The target was a DUF4365 domain-containing protein.

Target sequence: MNTIDDLPQRPSAHDTAEAAETAFRHAINAHELFIVQREDRNDYGTDVQIEARDGKAMTNIRVHVQLKGTKSDGNTDDSISVTVDRTNLNYLLMQPDSIYVCYHLPSKRLLVRYAQDIHRKYEHRSADWLDQKTLTVRFAELFDEEFQRRLNA

Starting minibinder sequence: RLERRFRNLRFVANFALQLGTQENYDQVYGDFAQMFADLEKEGAPESLVQETRDLYADFKARAAQ

This is the structural model for those sequences.
Amino acid sequence: MNTIDDLPQRPSAHDTAEAAETAFRHAINAHELFIVQREDRNDYGTDVQIEARDGKAMTNIRVHVQLKGTKSDGNTDDSISVTVDRTNLNYLLMQPDSIYVCYHLPSKRLLVRYAQDIHRKYEHRSADWLDQKTLTVRFAELFDEEFQRRLNA
Amino acid sequence: RLERRFRNLRFVANFALQLGTQENYDQVYGDFAQMFADLEKEGAPESLVQETRDLYADFKARAAQ
């Protein structure tokens, strides 16, 4: 959908968000540890709420996910670096157990990082990080079954 | 799981104090109210209840500054 009234939007930005959403839903459904309860696309990516399962039972425990997609070149150690808005990070930090999940389109990997780990790292680097408009965040951990089990625990 | 919720509440309360807005404070007061209700409902260990009371008192004192 065009959000810029005078010019068409490039399809690649929409396709990137759709690819990330599809990959994330597939990963969540593969292990039966969570169910997607809500998805809302916004300026920062897609805001997703997932609910932890206990077998077939729903726990009413929600985890807030900020889902992003990127086509950028990976780092030499296979991690990726993604720019994150400080305002979006502040929002996530007020949500318990909030995570970023980033889909790297070229390698078809979902990578994950807790918002709190981002906060801890940058708080140690600089007292003024809250004044920055953006942060460069390194993603290296896979959003795999092992991570999902830890998140569900 | 109550210990995980306590750690999350501790983080959120401290972060709200760092941001310093009344809207965030109001959210944290609501989060404490819910946590106390859940501690009672689930029969939490007295040590965890007391830790939560202590955290709440600290939050109130710092939010008033």
């Amino acid at each position: 959908m065009n959000t810029i009234d005078d010019l068409p939007q490039r399809p690649s930005a929409h396709d990137t968000a759709e690819a990330a959403e599809t990959a994330f839903r597939h990963a969540i459904n593969a292990h039966e540890l969570f169910i997607v309860q809500r998805e809302d696309r916004n300026d920062y990516g897609t805001d997703v709420q997932i609910e932890a399962r206990d077998g077939k039972a729903m726990t009413n425990i929600r985890v807030h996910v900020q889902l992003k997609g990127t086509k950028s070149d990976g780092n030499t150690d296979d991690s990726i670096s993604v720019t994150v808005d400080r305002t979006n990070l502040n929002y996530l930090l007020m949500q318990p157990d909030s995570i970023y999940v980033c889909y790297h389109l070229p390698s078809k990997r979902l990578l994950v990082r807790y918002a709190q780990d981002i906060h801890r790292k940058y708080e140690h680097r600089s007292a003024d990080w809250l004044d920055q408009k953006t942060l460069t965040v390194r993603f290296a951990e896979l959003f795999d079954e092992e991570f999902q089990r830890r998140l569900n625990a | 799981r109550l210990e995980r919720r306590f750690r999350n509440l501790r983080f959120v309360a401290n972060f709200a104090l760092q941001l310093g807005t009344q809207e965030n404070y109001d959210q944290v007061y609501g989060d404490f109210a819910q946590m106390f209700a859940d501690l009672e409902k689930e029969g939490a260990p007295e040590s965890l209840v007391q830790e939560t009371r202590d955290l709440y008192a600290d939050f109130k004192a710092r939010a008033a500054q």

All structures and outcomes described here were computed from models of the binding interface, not measured.

## Trial 1: Asp31Tyr and Glu51Ala

Relative to the starting design, Asp31Tyr with Glu51Ala was predicted to improve binding. Asp31, in the binder's second helix, had made no lasting contact. Tyrosine reached the target, lying against Pro96 and hydrogen-bonding to the backbone of Met94. Elsewhere, binder Asn8 gained a bond to the Pro96 backbone, binder Leu19 met Met94, and binder Gln18 shifted from target Leu130 to Trp129.

Position 51, in the third helix, stayed clear of the target, so tyrosine was the likelier contributor, though it was not tested alone. The double mutant became the template, the design on which further mutations were made.

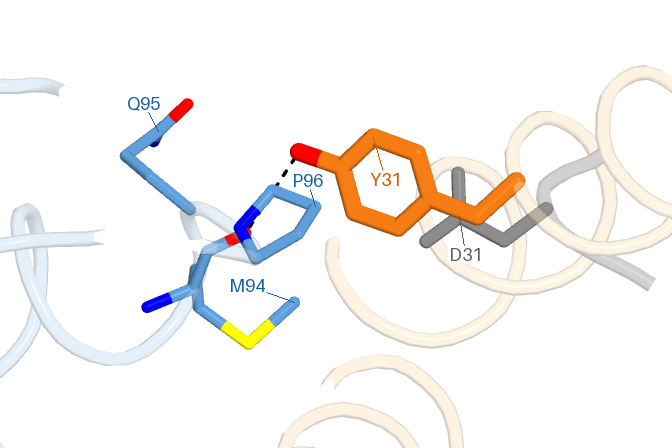
Asp31Tyr, with the old side chain in gray, the new one in orange and target Met94, Gln95 and Pro96 in blue. Each close-up shows one of several predicted models, with close polar atoms joined by dashes; some don't hold up in repeat predictions, and the text doesn't count them.

## Trial 2: Arg1Glu and Asn24Asp

Arg1Glu and Asn24Asp together pushed predicted binding downward. At the binder's N-terminus, glutamate still touched target Ile61 but lacked arginine's hydrogen bonds to the side chain and backbone of Asn152. In the second helix, Asp24 rested against target Met94 as asparagine had. A carboxylate is costly to desolvate beside a nonpolar side chain, which may have contributed, but the mutations were not separated. The template was retained.

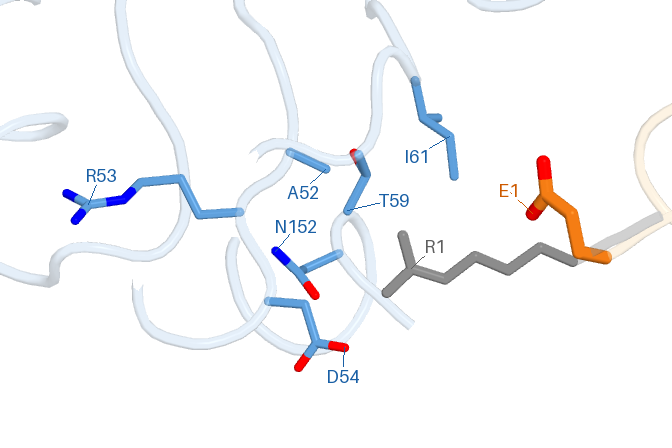
Arg1Glu, shown with target Asp54, Ile61 and Asn152.

## Trial 3: Gln18Glu and Val49Ile

The binder received Gln18Glu and Val49Ile, and the computed outcome was essentially no change. In the template, Gln18 of the first helix hydrogen-bonded to target Glu123 and leaned on Trp129. Glutamate gave up these contacts and brought a negative charge near that of Glu123, while position 49, in the third helix, remained outside the interface. The contacts did not explain why this was tolerated. Neither mutation was kept.

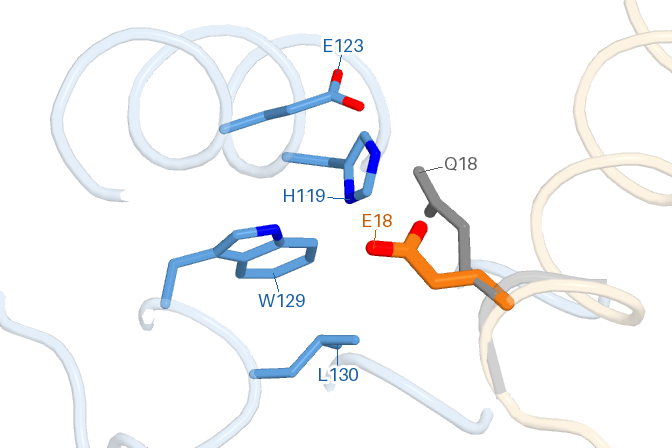
Gln18Glu, shown with target His119, Glu123, Trp129 and Leu130.

## Trial 4: Arg1His

If tested, Arg1His was expected to come out about level with the template. Histidine preserved the contact with target Ile61 and lost the hydrogen bonds to Asn152. Because this mutation stood alone, it suggested that those bonds were worth little, as is common at a mobile chain end where water competes for polar groups. Their loss was therefore an unlikely explanation for trial 2. The template was unchanged.

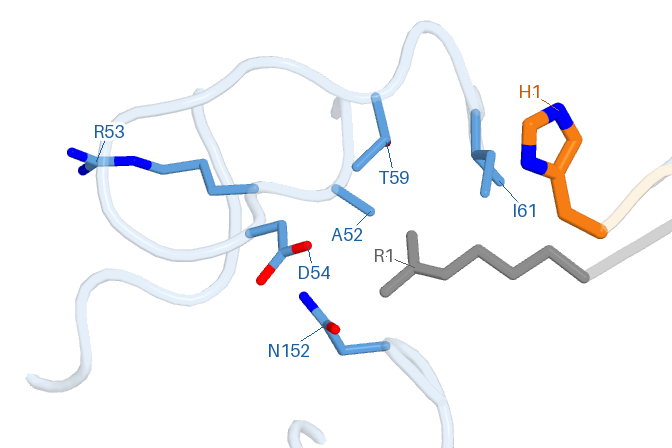
Arg1His, shown with target Thr59, Ile61 and Asn152.

## Trial 5: Leu19Phe

The calculation placed Leu19Phe far below the template. Leucine, in the first helix, had lain against target Met94, whereas phenylalanine settled on Leu130. The neighboring binder residue, Gln18, lost its hold on target Glu123 and Trp129. Although both side chains are hydrophobic, the rigid ring apparently could not occupy leucine's place and disturbed its surroundings. Leu19 was retained.

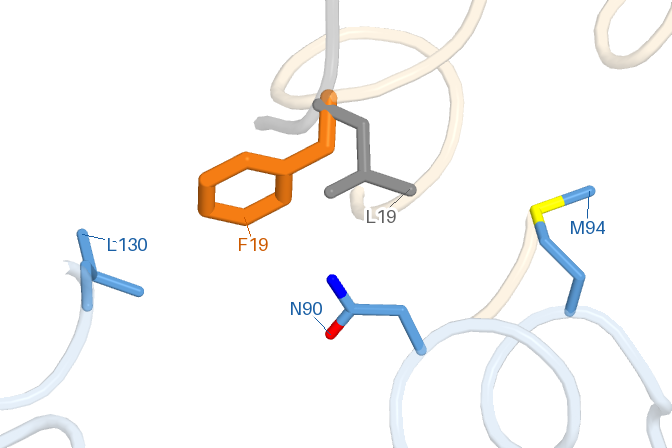
Leu19Phe, shown with target Asn90, Met94 and Leu130.

## Trial 6: Arg4Lys and Phe15Leu

There was reason to expect much weaker binding from Arg4Lys with Phe15Leu, both in the first helix. Lysine kept the salt bridge to target Asp97 but not the hydrogen bonds that arginine had made to the backbone of Leu151 and Ala153. Phe15 had nestled among target Asn90, Leu93, Met94, His119 and Trp129, of which leucine reached only Leu93 and Met94. Binder Arg1 and Asn8 also lost hydrogen bonds.

Preserving charge and hydrophobicity thus seemed insufficient without the original shapes, although the cost could not be divided between the mutations. Both were discarded.

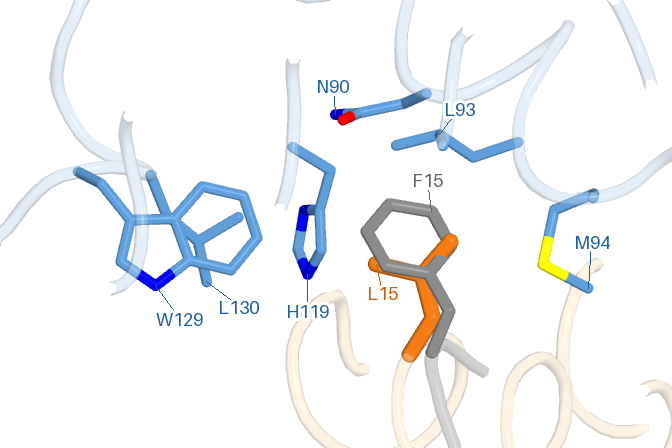
Phe15Leu, shown with target Asn90, Leu93, Met94, His119 and Trp129.

## Trial 7: Asn24Leu and Tyr31Trp

The predicted effect of Asn24Leu with Tyr31Trp was a large reduction in binding. Leu24 maintained the contact with target Met94. Trp31 still covered target Pro96 but, lacking tyrosine's hydroxyl, made no bond to the Met94 backbone. The contacts that binder Asn8, Gln18 and Leu19 had gained in trial 1 disappeared too. This was consistent with tyrosine helping to seat the binder, though Leu24 may have shared the blame. The template stood.

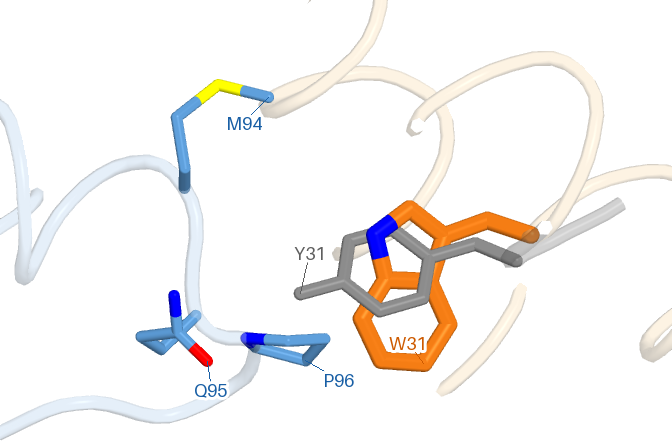
Tyr31Trp, shown with target Met94, Gln95 and Pro96.

## Trial 8: Asn8Lys and Phe15Tyr

Asn8Lys and Phe15Tyr drove modelled binding sharply downward. In the first helix, Lys8 stayed against target Pro96 and formed a salt bridge with Asp97, replacing asparagine's hydrogen bonds to Asp97 and the Pro96 backbone. Tyr15 bonded to target Arg86 and Asn90 but parted from Trp129, as did binder Gln18, and binder Arg1 lost some of its contacts. New polar interactions must repay the cost of shedding water, and these may not have done so. Neither mutation was carried forward.

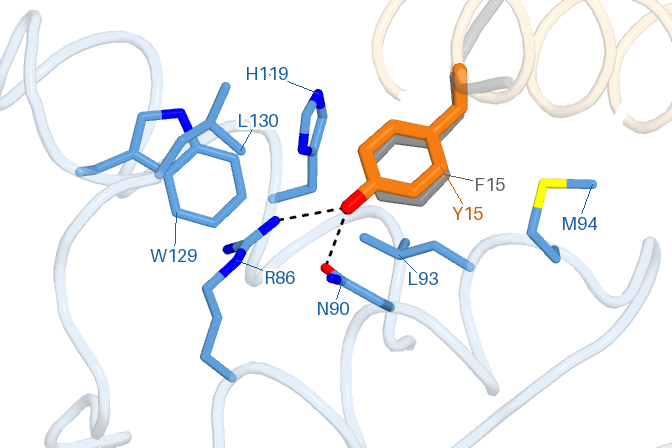
Phe15Tyr, shown with target Arg86, Asn90, Leu93, Met94, His119 and Trp129.

## Trial 9: Phe15Tyr and Leu19Asn

Phe15Tyr was next paired with Leu19Asn, and the outcome was a steep decline in predicted binding. Tyr15 again bonded to target Asn90 and left Trp129. Asn19 lost leucine's contact with target Met94, and binder Gln18 disengaged from Glu123 and Trp129. New contacts by binder Arg4, Val12 and Tyr31 did not compensate. Both mutations added polarity to a largely hydrophobic patch, a plausible reason for the decline. The template was kept.

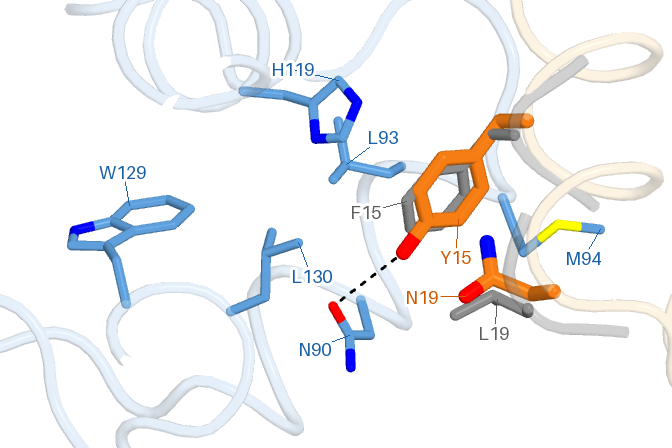
Phe15Tyr and Leu19Asn, shown with target Asn90, Leu93, Met94, Trp129 and Leu130.

## Trial 10: Arg1Asn and Gln18Asp

The variant carrying Arg1Asn and Gln18Asp was expected to come out ahead of the template. Asn1 only grazed target Ile61 and made no bonds to Asn152. Asp18 stayed against target Trp129, unlike the glutamate of trial 3, but exchanged the hydrogen bond to Glu123 for a close approach of like charges. These contacts offered no clear explanation for the gain. The variant became the new template.

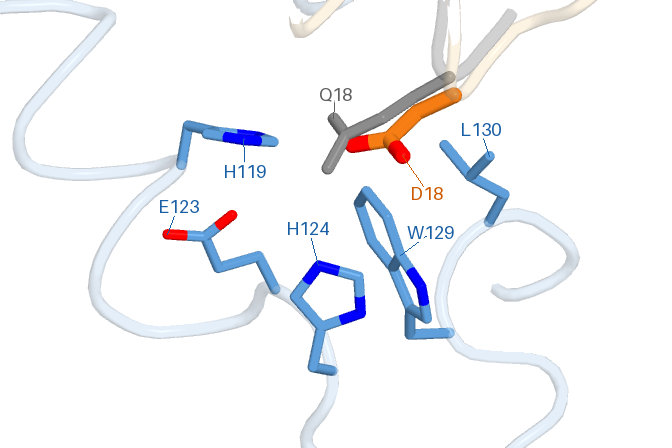
Gln18Asp, shown with target His119, Glu123, His124 and Trp129.

## Trial 11: Arg4Tyr

Modelling against the target put Arg4Tyr far below the new template. Tyrosine offered target Asp97 a hydrogen bond in place of the salt bridge and made none to the backbone of Leu151 or Ala153. Binder Asn8 also lost its bond to Asp97. This single mutation isolated the importance of Arg4, whose guanidinium group probably mattered because it could pair with a carboxylate and donate to backbone carbonyls at once. Arginine stayed.

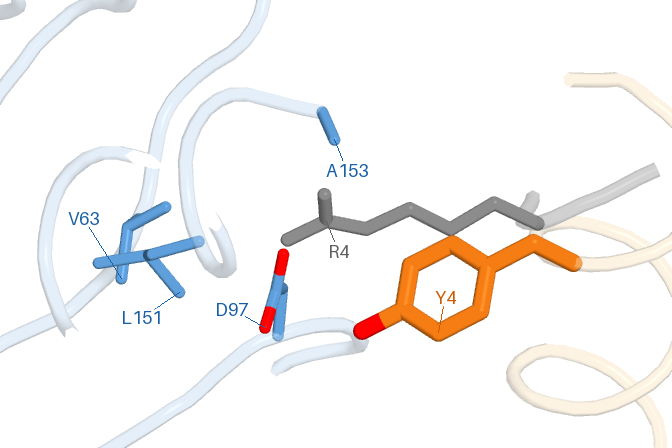
Arg4Tyr, shown with target Val63, Asp97, Leu151 and Ala153.

## Trial 12: Asn1Lys and Phe15Ser

Asn1Lys with Phe15Ser gave reason to expect far weaker binding. Lys1 found no stable partner. Ser15 touched only target Leu93, where the template's phenylalanine had also reached Asn90, Met94 and His119. Its binder neighbors rearranged: Phe11 left His119, Asp18 moved from Trp129 to His119, and Leu19 traded Leu130 for Asn90. The small, polar serine probably left a space that these shifts could not fill. Both mutations were dropped.

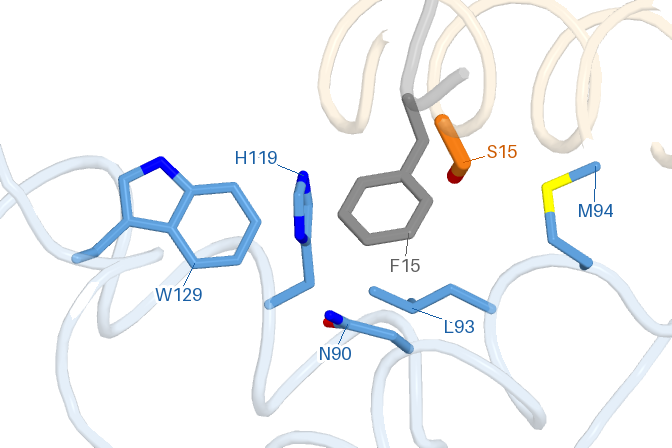
Phe15Ser, shown with target Asn90, Leu93, Met94 and His119.

## Trial 13: Phe11Tyr and Phe15Asn

Compared with the template, Phe11Tyr with Phe15Asn greatly reduced predicted binding. Phe11, a helical turn from Phe15, had rested against target Leu93, Gln116 and His119. Tyrosine kept only Gln116 and added a hydrogen bond to Ser98. Asn15 stayed beside target Leu93, bonding to its backbone and to Gln116, but gave up Asn90, Met94 and His119. Hydrogen bonds appeared a poor substitute for broad aromatic contact, and the template remained as it was.

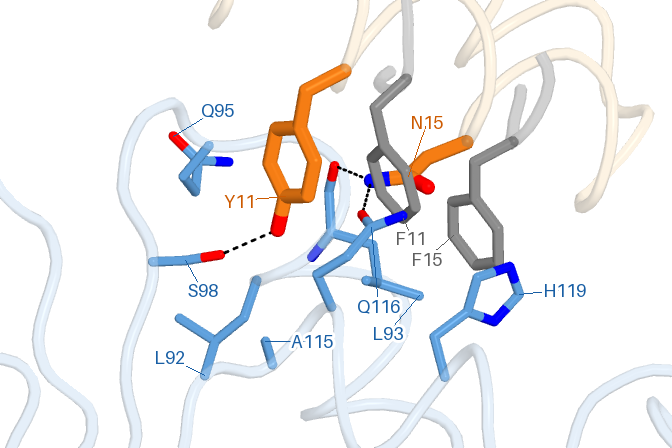
Phe11Tyr and Phe15Asn, shown with target Leu93, Ser98, Gln116 and His119.

## Trial 14: Arg4Lys and Phe15Leu

Repeated on the current template, Arg4Lys and Phe15Leu pushed computed binding steeply downward. As in trial 6, lysine held target Asp97 without bonding to Leu151 or Ala153, and leucine reached only Leu93 and Met94. This time binder Gln27 also lost its bond to the Met94 backbone. A similar result in both backgrounds suggested that the penalty belonged to the pair itself, which was again discarded.

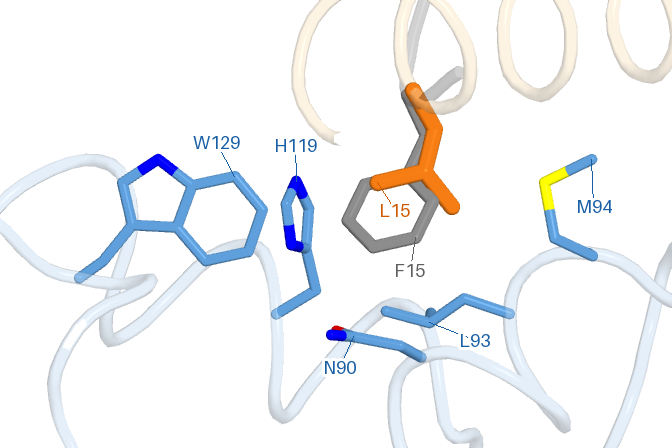
Phe15Leu, shown with target Asn90, Leu93, Met94 and His119.

## Trial 15: Phe15Trp

Phe15Trp was introduced alone, and the predicted outcome was a decline. Tryptophan retained phenylalanine's partners, reached target Leu130 and hydrogen-bonded to the Asn90 backbone. Binder Arg4 and Val12 gained contacts as well, but binder Asp18 and Leu19 were separated from target Trp129 and Leu130, respectively. The larger ring seemed to fill the site at its neighbors' expense. Phe15 was retained.

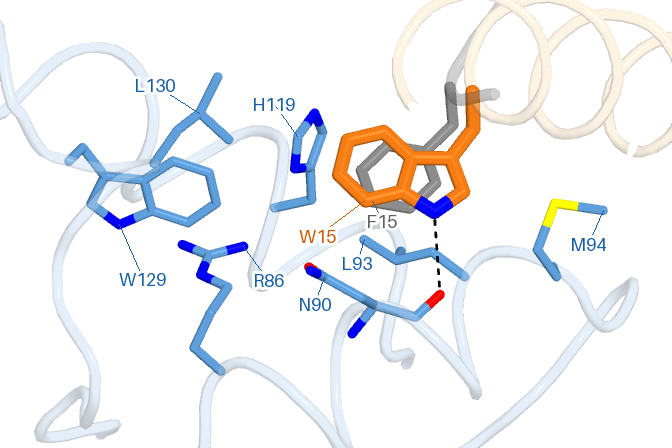
Phe15Trp, shown with target Asn90, Leu93, Met94, His119, Trp129 and Leu130.

## Trial 16: Val12Ile

Val12Ile, if tested, was expected to outperform the template. Valine, in the first helix, had touched only target Met94. Isoleucine kept that contact and extended along the adjoining loop to Gln95 and Pro96. Its extra carbon probably improved the fit while preserving valine's branched, nonpolar character. The mutation was kept.

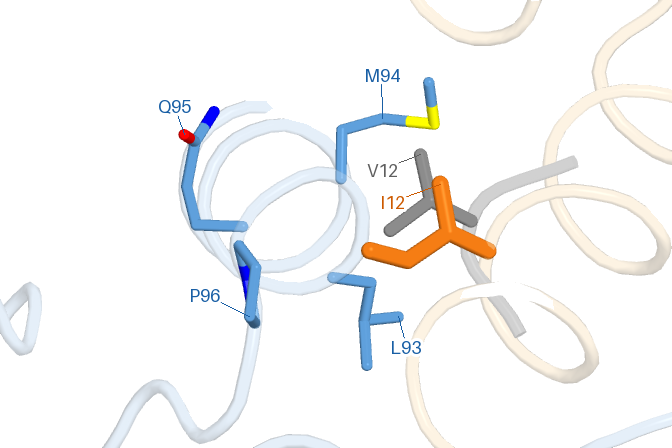
Val12Ile, shown with target Leu93, Met94, Gln95 and Pro96.

## The final design and the target's preferences

The best design came from trial 16 and combined Arg1Asn, Val12Ile, Gln18Asp, Asp31Tyr and Glu51Ala. It was predicted to bind far better than the starting design, and its interface was modelled with confidence.

Final sequence: NLERRFRNLRFIANFALDLGTQENYDQVYGYFAQMFADLEKEGAPESLVQATRDLYADFKARAAQ

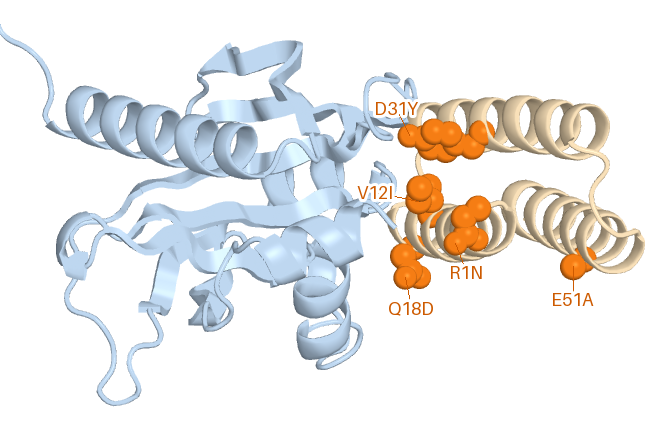
The whole final complex, with the target in pale blue, the binder in pale orange and side chains that differ from the start as orange spheres.

The predictions favored a closely fitted hydrophobic face around target Leu93 and Met94, supplied by binder Phe11, Ile12, Phe15, Ala16 and Leu19. Single mutations supported isoleucine over valine at position 12, phenylalanine over tryptophan at 15 and leucine over phenylalanine at 19, so added bulk helped only in some places. Every variant with a smaller or more polar residue at 15 fared much worse, although each carried a second mutation.

Around this face, the predictions favored specific polar groups: arginine at 4 to link target Asp97 with the backbone of Leu151 and Ala153 and, on evidence from paired mutations, asparagine at 8 beside Asp97 and tyrosine at 31 to reach the Met94 backbone. Binder positions 1 and 18 were more permissive. The changes to avoid were those that gave up these backbone bonds, crowded neighboring side chains, or traded fitted nonpolar contact for additional hydrogen bonds.